# What a Binder Needs on the Helical Face of NusB

The target is the transcription antitermination protein NusB from Neisseriales, a bacterial factor that helps RNA polymerase read through stop signals. The binder is a 66-residue minibinder. Every structure and every verdict on binding below comes from a structure prediction model; nothing is measured in the lab.

Target sequence: MKTARRRSRELAVQAVYQSLINRTAAPEIAKNIREMSDFAKADEELFNKLFFGTQTNAAEYIRQIRPLLDRDEKDLNPIERAVLLTACHELSAMPETPYPVIINEAIEVTKTFGGTDGHKFVNGILDKLAAQIRPDEPKRR

Starting binder sequence: GAEEQLAYLQKTLAELERRGASKELLGFTKSMIPTVQRDIANGVNDPPRLARMTEQLEEAIRREFQ

Backbone model:
């Protein structure tokens, strides 16, 4: 069964995706997401932190993600970009969530929206990103 | 710098609350404060990031209140 926190991460990725393909301001995108039927089952506070925090810091996160890509940034799948940005924000700003949890959630969200191998690509990038952002956090289960 | 940006955000948030801004605009504005507080705590000076934050916020305000 899908948890409220998983739903919030999925909705945050959807919101970030919309910001990548449209010029709609972040508050308006958030309003549109909140009107979706599934929003009532999400954690609103987590959604707000993930979406608005990602939007505020996207340029910095892109600068961190870009060197880790094996392709030109413009050729990156928009869903994968949205997942990477959202996860980068959670890694950077939310130390209360262990990085293995953040990575696993990002993989599952990618599977929900993504193509055949998108989750493997996301996993590889996030492993490197977590090492850079949280160098002192050991991997634990 | 970051201290001036924090004061700007706090003042803007108070004004938006007084004007009855949407929950979403208030939430967006509030979300910027922790980023700036972390910059202050870490001695980070990043004027381009602060300028982008201001541009995003002012665009959002303009769209809501036209």
């Amino acid at each position: 069964m899908k948890t409220a926190r998983r739903r919030s991460r999925e909705l945050a990725v959807q919101a970030v995706y919309q910001s990548l393909i449209n010029r709609t301001a972040a508050p308006e995108i958030a309003k549109n997401i909140r009107e979706m039927s599934d929003f009532a089952k999400a954690d609103e506070e987590l959604f707000n932190k993930l979406f608005f925090g990602t939007q505020t810091n996207a340029a910095e996160y892109i600068r961190q993600i870009r060197p880790l890509l094996d392709r030109d940034e413009k050729d990156l799948n928009p869903i994968e970009r949205a997942v990477l940005l959202t996860a980068c924000h959670e890694l950077s700003a939310m130390p209360e969530t262990p990085y293995p949890v953040i990575i696993n959630e990002a993989i599952e969200v990618t599977k929900t929206f993504g193509g055949t191998d998108g989750h493997k690509f996301v996993n590889g990038i996030l492993d490197k990103l977590a090492a850079q952002i949280r160098p002192d956090e050991p991997k634990r289960r | 710098g970051a201290e001036e940006q924090l004061a700007y955000l706090q003042k803007t948030l108070a004004e938006l609350e007084r004007r009855g801004a949407s929950k979403e605009l208030l939430g967006f504005t509030k979300s910027m404060i922790p980023t700036v507080q972390r910059d202050i705590a870490n001695g980070v000076n990043d004027p381009p990031r602060l300028a982008r934050m201001t541009e995003q916020l002012e665009e959002a305000i303009r769209r809501e209140f036209q």

The site on NusB is mostly helical and mixes two characters. Ala26, Pro27, Ala30 and Phe52 offer a modest greasy surface, while Lys31, Arg34, Glu44, Glu60 and Arg63 surround it with charge of both signs. Polar Asn57 and the small side chains of Thr56 and Ala59 lie on the same face.

In the starting design, helices 2 and 3 do the touching. On helix 2, binder Glu24 pairs with target Arg34 and Lys23 pairs with target Glu44, while Phe28 rests on Ala26, Pro27 and Phe52. On helix 3, Met53 meets Thr56, Arg52 meets Ala59 and Ala60 sits against Pro27. Each round changes this binder, and a mutation is kept only if the result outscores the template, the best design so far.

## Round 1: E24I

Binder Glu24 lies against Pro27, Ala30, Lys31 and Arg34 of the target, and forms a salt bridge with Arg34. What happens if a greasy isoleucine takes its place?

The mutation is predicted to diminish binding severely, so the template stays as it is. The model moves the binder to a different pose, where Ile24 contacts target Gln14, Tyr17, Ile79 and Phe113. A likely reason is that isoleucine has no charge to pair with Arg34.

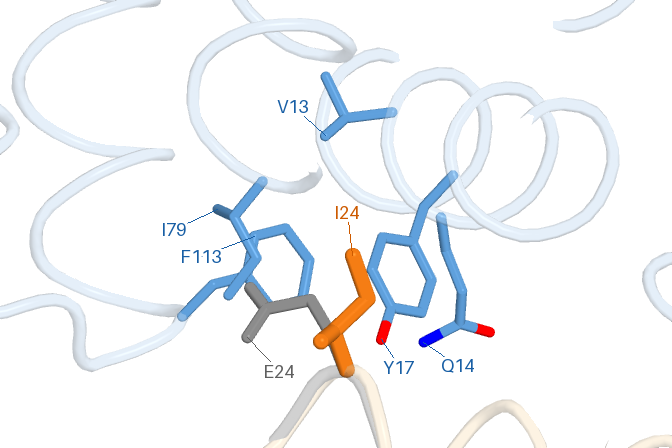
Close-up of E24I, with the old side chain gray, the new one orange and target residues Gln14, Tyr17, Ile79 and Phe113 among those in blue; the old binder is laid onto the new pose. Here and below, any dashes link polar atoms that lie close in one sampled model; the discussion ignores those that don't recur across predictions.

## Round 2: F28R, R49K, M53A

Phe28 covers target Ala26, Pro27 and Phe52, Arg49 only grazes Asn57 and Glu60, and Met53 sits on Thr56. Can the interface take arginine, lysine and alanine at these three positions together?

By the model, this triple mutant is far less likely to bind, and the template is unchanged. No reliable placement emerges, so there are no new contacts to read. Putting a charge where an aromatic ring met greasy residues may contribute, but the round cannot separate the three mutations.

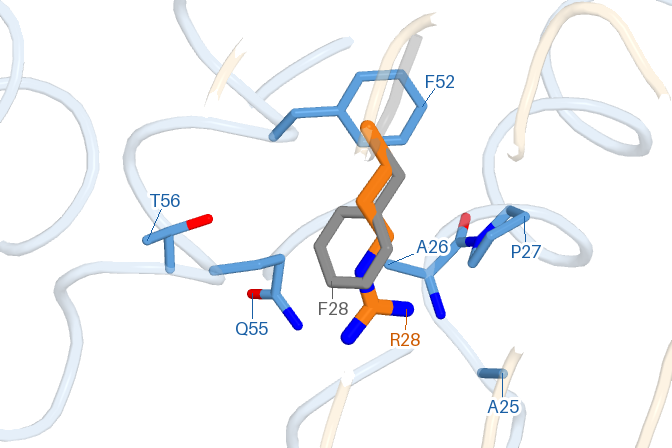
Close-up of F28R, the variant laid onto the earlier design's pose, with target residues Ala26, Pro27, Phe52 and Thr56 among those drawn.

## Round 3: K23I, F28W

Lys23 forms a salt bridge with target Glu44 while sitting close to Arg34, a residue of its own charge. Phe28 still covers Ala26, Pro27 and Phe52. Would isoleucine at 23 and a larger aromatic, tryptophan, at 28 serve better?

The pair scores below the template, plainly though not drastically, and is not carried forward. Trp28 keeps all the old contacts and adds Gln55 and Thr56, while Ile23 touches only Arg34. Elsewhere, Met53 loses Thr56 and Gln56 loses its hydrogen bond to the backbone of Gln55. The lost salt bridge to Glu44 and the bulkier ring are both possible causes.

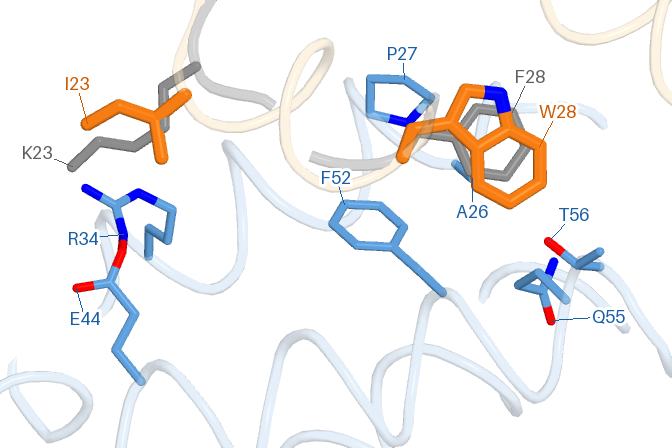
Close-up of K23I and F28W, with target residues Pro27, Arg34, Glu44, Phe52 and Thr56 among those drawn.

## Round 4: R49K

Arg49 returns, this time alone, still just brushing target Asn57 and Glu60. Does it matter which positively charged residue sits here?

It does, according to the model: the lysine is predicted to boost binding, and R49K joins the template. Lys49 now forms a salt bridge with Glu60. Both side chains carry the same charge, so the gain probably reflects a better fit to Glu60 rather than a new kind of chemistry.

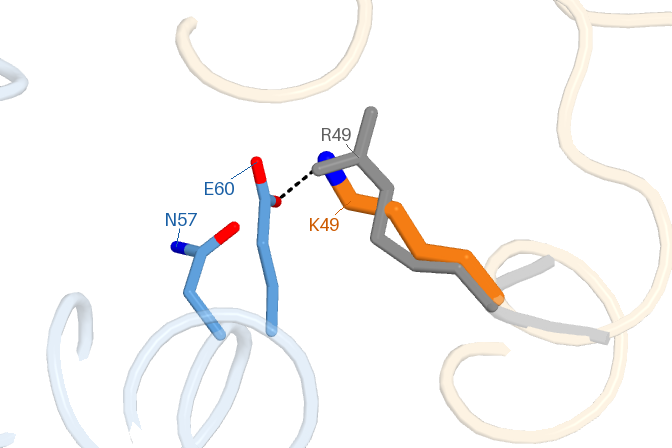
Close-up of R49K, with target residues Asn57 and Glu60 drawn.

## Round 5: A60F

Binder Ala60 is a small residue resting against target Pro27. Is there room to fill out this contact with a phenylalanine?

The mutation is predicted to destabilize the complex strongly, and Ala60 stays. The model finds no placement it trusts. Size is the simplest explanation: a large ring probably does not fit where a methyl group sat close to the target.

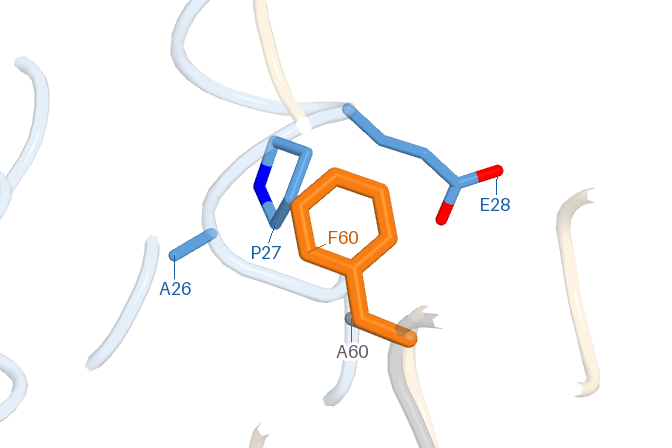
Close-up of A60F, the variant laid onto the earlier design's pose, with target residues Ala26, Pro27 and Glu28 drawn.

## Round 6: L25A, R63M

Leu25 makes slight contact with target Pro27. Arg63 does more, with a hydrogen bond to the backbone of Arg23 and a salt bridge with Glu28. What if the first is trimmed to alanine and the second swapped for uncharged methionine?

The double mutant scores far below the template, which stands. Its pose is too uncertain to show what replaces the old contacts. Methionine cannot keep the salt bridge with Glu28, and alanine offers less greasy surface, but either change could be responsible.

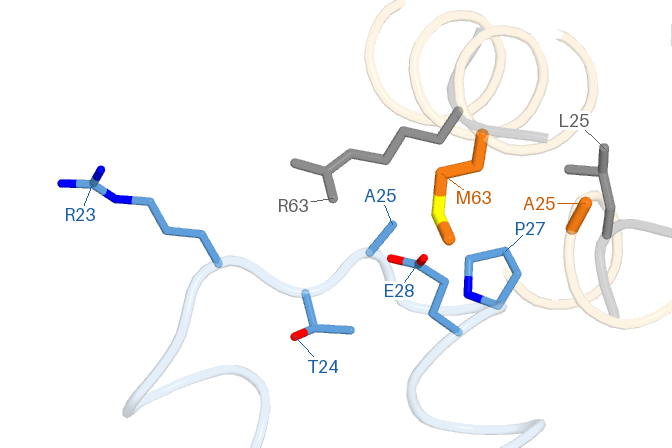
Close-up of L25A and R63M, the variant laid onto the earlier design's pose, with target residues Arg23, Ala25, Pro27 and Glu28 among those drawn.

## Round 7: E24Q, S31D

Glutamine is nearly the same size as glutamate but has no charge, which makes it a revealing swap for Glu24 and its salt bridge to target Arg34. Alongside it, Ser31, which sits on Phe52, becomes aspartate. Is shape enough at 24, and does a charge suit 31?

By the model, the combination is much less likely to bind, and neither mutation is kept. No dependable pose results. The missing charge opposite Arg34 and the new charge beside greasy Phe52 are both plausible culprits, and this round cannot choose between them.

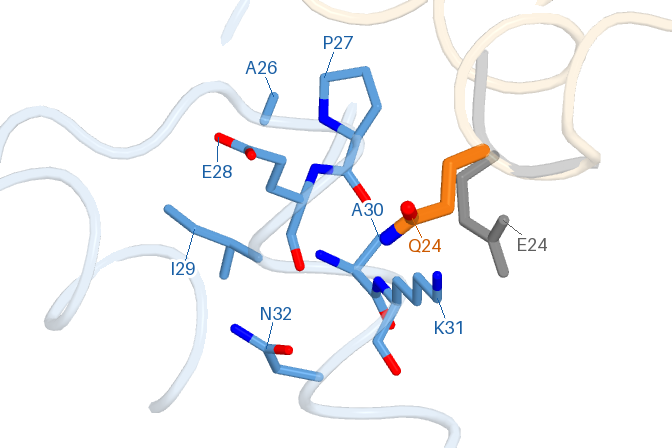
Close-up of E24Q, the variant laid onto the earlier design's pose, with target residues Pro27, Glu28, Ala30 and Lys31 among those drawn.

## Round 8: E24M

Methionine is long and flexible, unlike isoleucine. Placed alone at 24, could it keep the contacts with Pro27, Ala30, Lys31 and Arg34 without the salt bridge?

The predicted effect is a large loss of binding, and Glu24 remains in the template. Once more the binder is placed elsewhere, with Met24 against target Val13, Gln14, Tyr17, Ile79 and Phe113. As with isoleucine, the likely problem is the loss of negative charge facing Arg34.

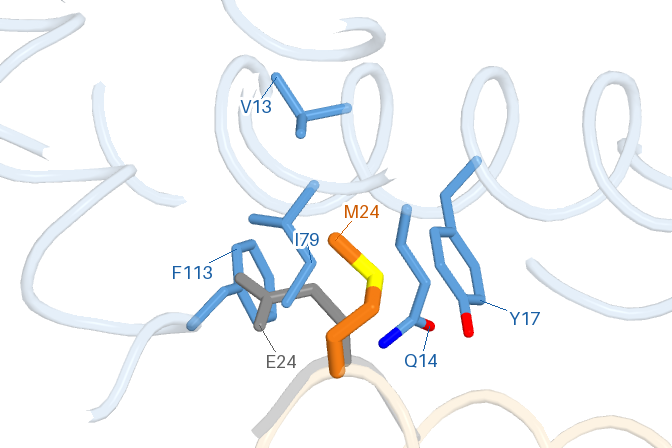
Close-up of E24M, the old binder laid onto the new pose, with target residues Val13, Gln14, Tyr17, Ile79 and Phe113 drawn.

## Round 9: F28Q

Phe28 now changes on its own, to a polar glutamine. How much do its contacts with target Ala26, Pro27 and Phe52 depend on a greasy ring?

A great deal, it seems: F28Q is predicted to destabilize the complex severely, and the template keeps its phenylalanine. The model offers no pose worth interpreting. Glutamine is a poor match for a greasy patch, which probably explains the drop.

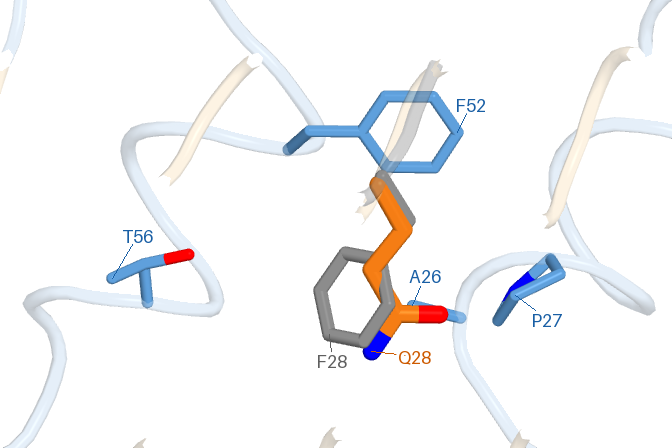
Close-up of F28Q, the variant laid onto the earlier design's pose, with target residues Ala26, Pro27, Phe52 and Thr56 drawn.

## Round 10: R38F, R52P, R63K

Three arginines change at once. Arg38 sits on target Ala93, Arg52 lightly touches Ala59, and Arg63 bonds to the backbone of Arg23 and pairs with Glu28. Can phenylalanine, proline and lysine stand in for them?

The triple mutant scores far below the template and is dropped. With no trustworthy pose, its contacts stay unknown. Proline tends to disrupt helices, and position 52 lies within helix 3, so R52P is a reasonable suspect, though not an isolated one.

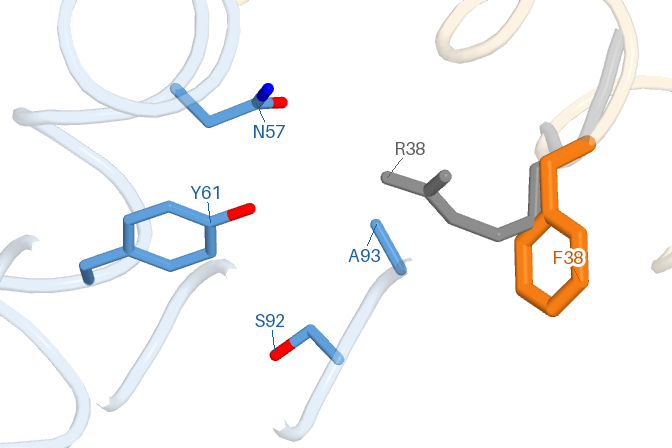
Close-up of R38F, the variant laid onto the earlier design's pose, with target residues Asn57, Tyr61, Ser92 and Ala93 drawn.

## Round 11: G27D, P48E

Gly27 has no side chain to offer and just reaches target Phe52. Pro48 has no lasting contact with the target. What might two acidic residues do here, aspartate at 27 and glutamate at 48?

Together they are predicted to stabilize the complex, and both enter the template. Asp27 forms a salt bridge with Arg34, hydrogen-bonds to Asn48 and rests on Phe52, despite having Glu44, a like charge, nearby. Glu48 still touches nothing steadily. The new contacts at 27 suggest a reason for the gain, but the two mutations are not tested apart.

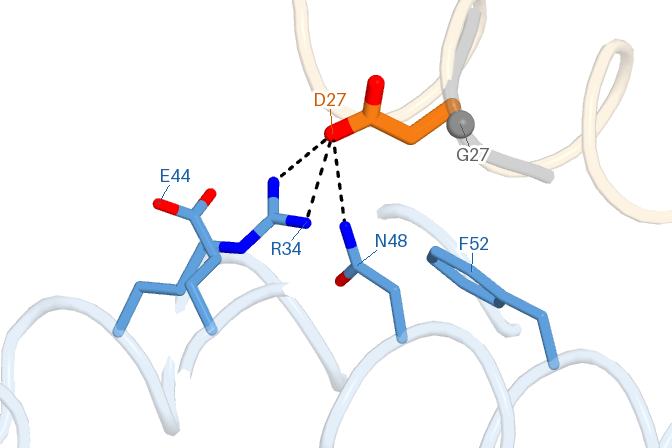
Close-up of G27D, with target residues Arg34, Glu44, Asn48 and Phe52 drawn.

## Round 12: K23L, F28Q

Lys23 still pairs with target Glu44 near Arg34, and Phe28 still covers Ala26, Pro27 and Phe52. With the template improved, does it tolerate leucine at 23 and glutamine at 28?

The model rates this pair far less likely to bind, and the template does not change. Again no firm pose appears. F28Q was just as damaging alone, so it may account for the loss here, which leaves the effect of K23L unknown.

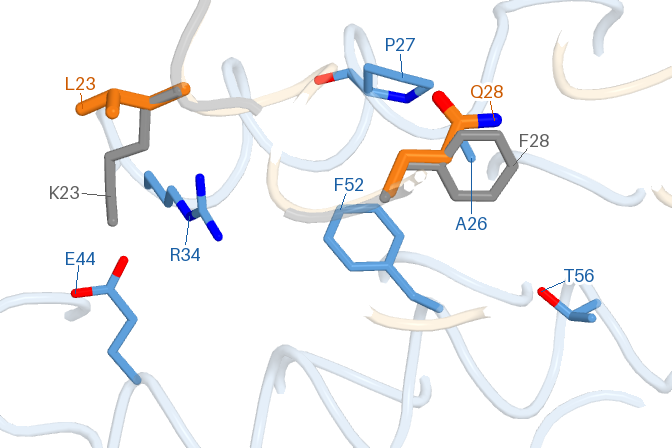
Close-up of K23L and F28Q, the variant laid onto the earlier design's pose, with target residues Pro27, Arg34, Glu44 and Phe52 among those drawn.

## Round 13: R38Q, R52D, M53Y

Arg38 sits on target Ala93, Arg52 on Ala59 with Arg63 of like charge close by, and Met53 on Thr56. What follows if they become glutamine, aspartate and tyrosine?

Binding is predicted to diminish sharply, so all three are set aside. Gln38 has no lasting contact, Asp52 only skims Ala59, and Tyr53 holds on to Thr56. Met32 gains Thr56, but Thr35 and Lys49 both lose hydrogen bonds to Asn57. The net loss of contacts fits the result without showing which mutation causes it.

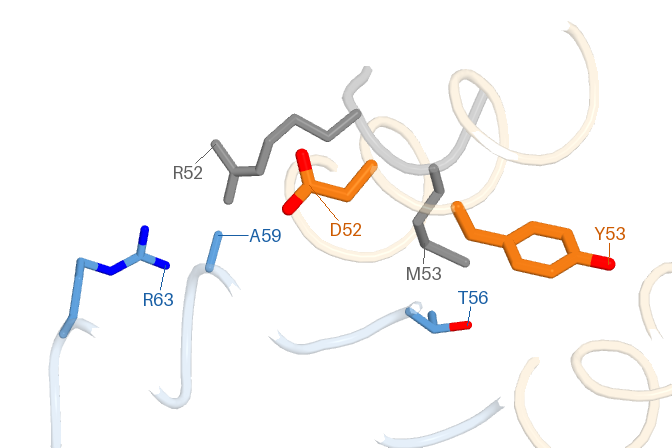
Close-up of R52D and M53Y, with target residues Thr56, Ala59 and Arg63 drawn.

## Round 14: S31V, P34D, R63S

Ser31 sits on target Phe52, Pro34 has no steady partner, and Arg63 hydrogen-bonds to the backbone of Arg23. Would valine, aspartate and serine be an improvement?

The trio scores above the template and replaces it. Val31 stays on Phe52, Asp34 remains without a steady contact, and Ser63 merely brushes Ala25 and Glu28. Leu25 now meets Pro27, Asp27 meets Asn48 and Lys49 meets Glu60, while Thr35 loses its bond to Asn57. A greasier residue against Phe52 may help, but credit cannot be divided among the three.

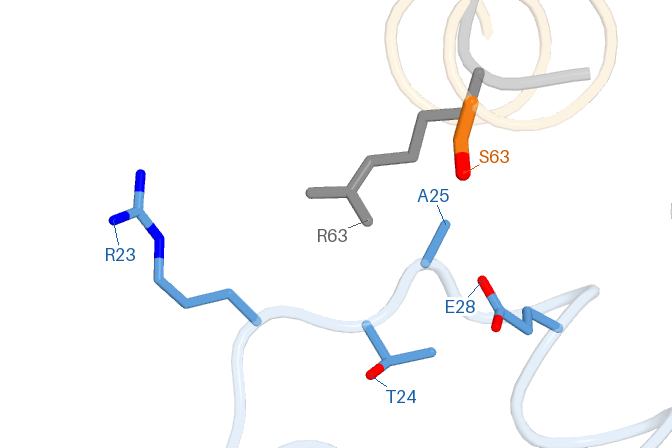
Close-up of R63S, with target residues Arg23, Thr24, Ala25 and Glu28 drawn.

## Round 15: E24M, R38Y, D46Y

Glu24 keeps its salt bridge with target Arg34, Arg38 its place on Ala93, and Asp46 sits near Glu60, a like charge. Can the stronger template absorb methionine at 24 and tyrosine at 38 and 46?

It is predicted to lose a great deal of binding, and the template holds. Met24 does stay on Pro27, Ala30 and Lys31 this time, but without the salt bridge. Tyr46 rests on Glu60, and Tyr38 barely meets Ser92. Asp27 loses Phe52 and Arg52 loses Ala59. The missing charge at 24 is again a likely factor, though not the only possible one.

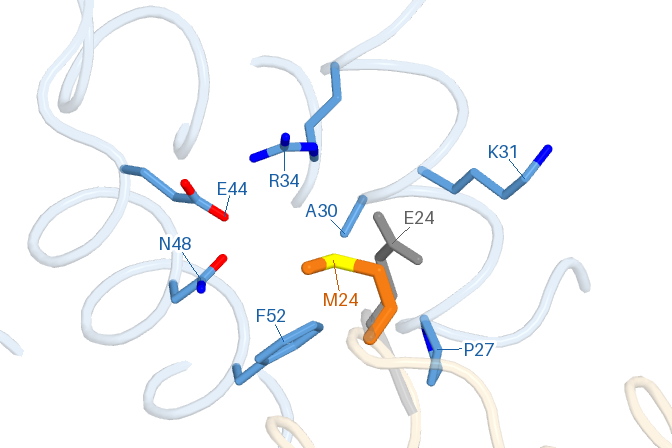
Close-up of E24M, with target residues Pro27, Ala30, Lys31, Arg34 and Phe52 among those drawn.

## Round 16: E24D, R52K

Here the charges are kept and the side chains shortened. Glu24 has its salt bridge to target Arg34 and its contacts along Pro27, Ala30 and Lys31; Arg52 touches Ala59 and pairs with Glu60, close to Arg63. Are aspartate and lysine adequate substitutes?

By the model, the double mutant binds about as well as the template, so the template stays. Asp24 keeps the salt bridge and Pro27 but loses Ala30 and Lys31, and Lys52 only grazes Ala59. Lys23 loses its salt bridge with Glu44, while Asp46 and Glu48 each gain one with Arg63. These losses and gains may offset each other.

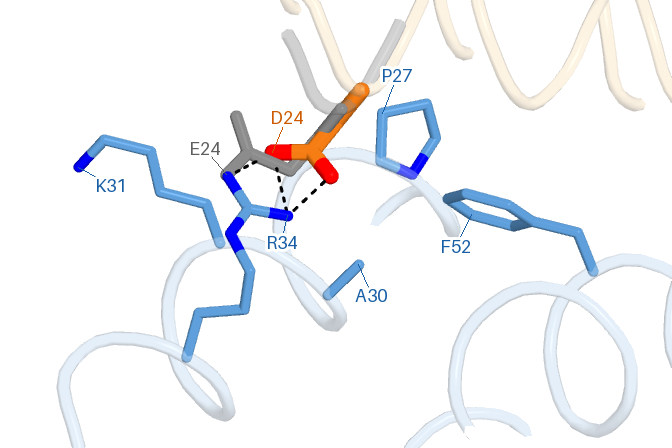
Close-up of E24D, with target residues Pro27, Ala30, Lys31, Arg34 and Phe52 drawn.

## The best design

The best design is the template set in round 14. It carries G27D, S31V, P34D, P48E, R49K and R63S, and is predicted to bind far better than the starting binder.

Final binder sequence: GAEEQLAYLQKTLAELERRGASKELLDFTKVMIDTVQRDIANGVNDPEKLARMTEQLEEAIRSEFQ

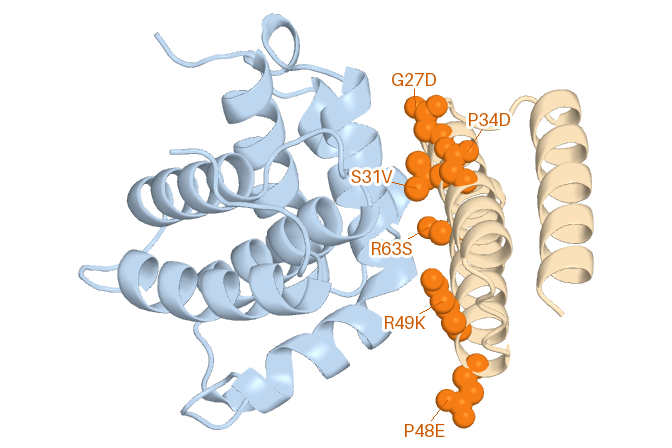
The whole final complex, with the target pale blue, the binder pale orange and the side chains that differ from the start shown as orange spheres.

## What this target wants from a binder

The predictions favor a negative charge at binder position 24, facing target Arg34. Isoleucine and methionine each fail there alone, and glutamine fails in company. Aspartate holds its ground, although it was tried only alongside R52K.

Position 28 favors phenylalanine against Ala26, Pro27 and Phe52. Glutamine alone is very costly, and arginine and tryptophan appear only in losing combinations. Position 60 favors a small residue beside Pro27, since phenylalanine is badly tolerated.

Lysine at 49, near Glu60 and Asn57, is the one gain traced to a single mutation. Aspartate at 27, near Arg34 and Asn48, and valine at 31, on Phe52, look promising, but each arrived with other changes. Arg63 seems dispensable, as its serine replacement belongs to an improved design, even though methionine and lysine there sat in failing sets.

Positions 23, 38, 46, 52 and 53 remain less certain because they never changed alone. Keeping Lys23, Arg38, Asp46 and Met53 is the cautious choice, and at 52 a positive charge looks safer than aspartate or proline. Overall, the predictions favor matching charge to charge around Arg34 and Glu60, keeping a greasy ring over Pro27 and Phe52, and avoiding both bulk at 60 and the loss of negative charge at 24.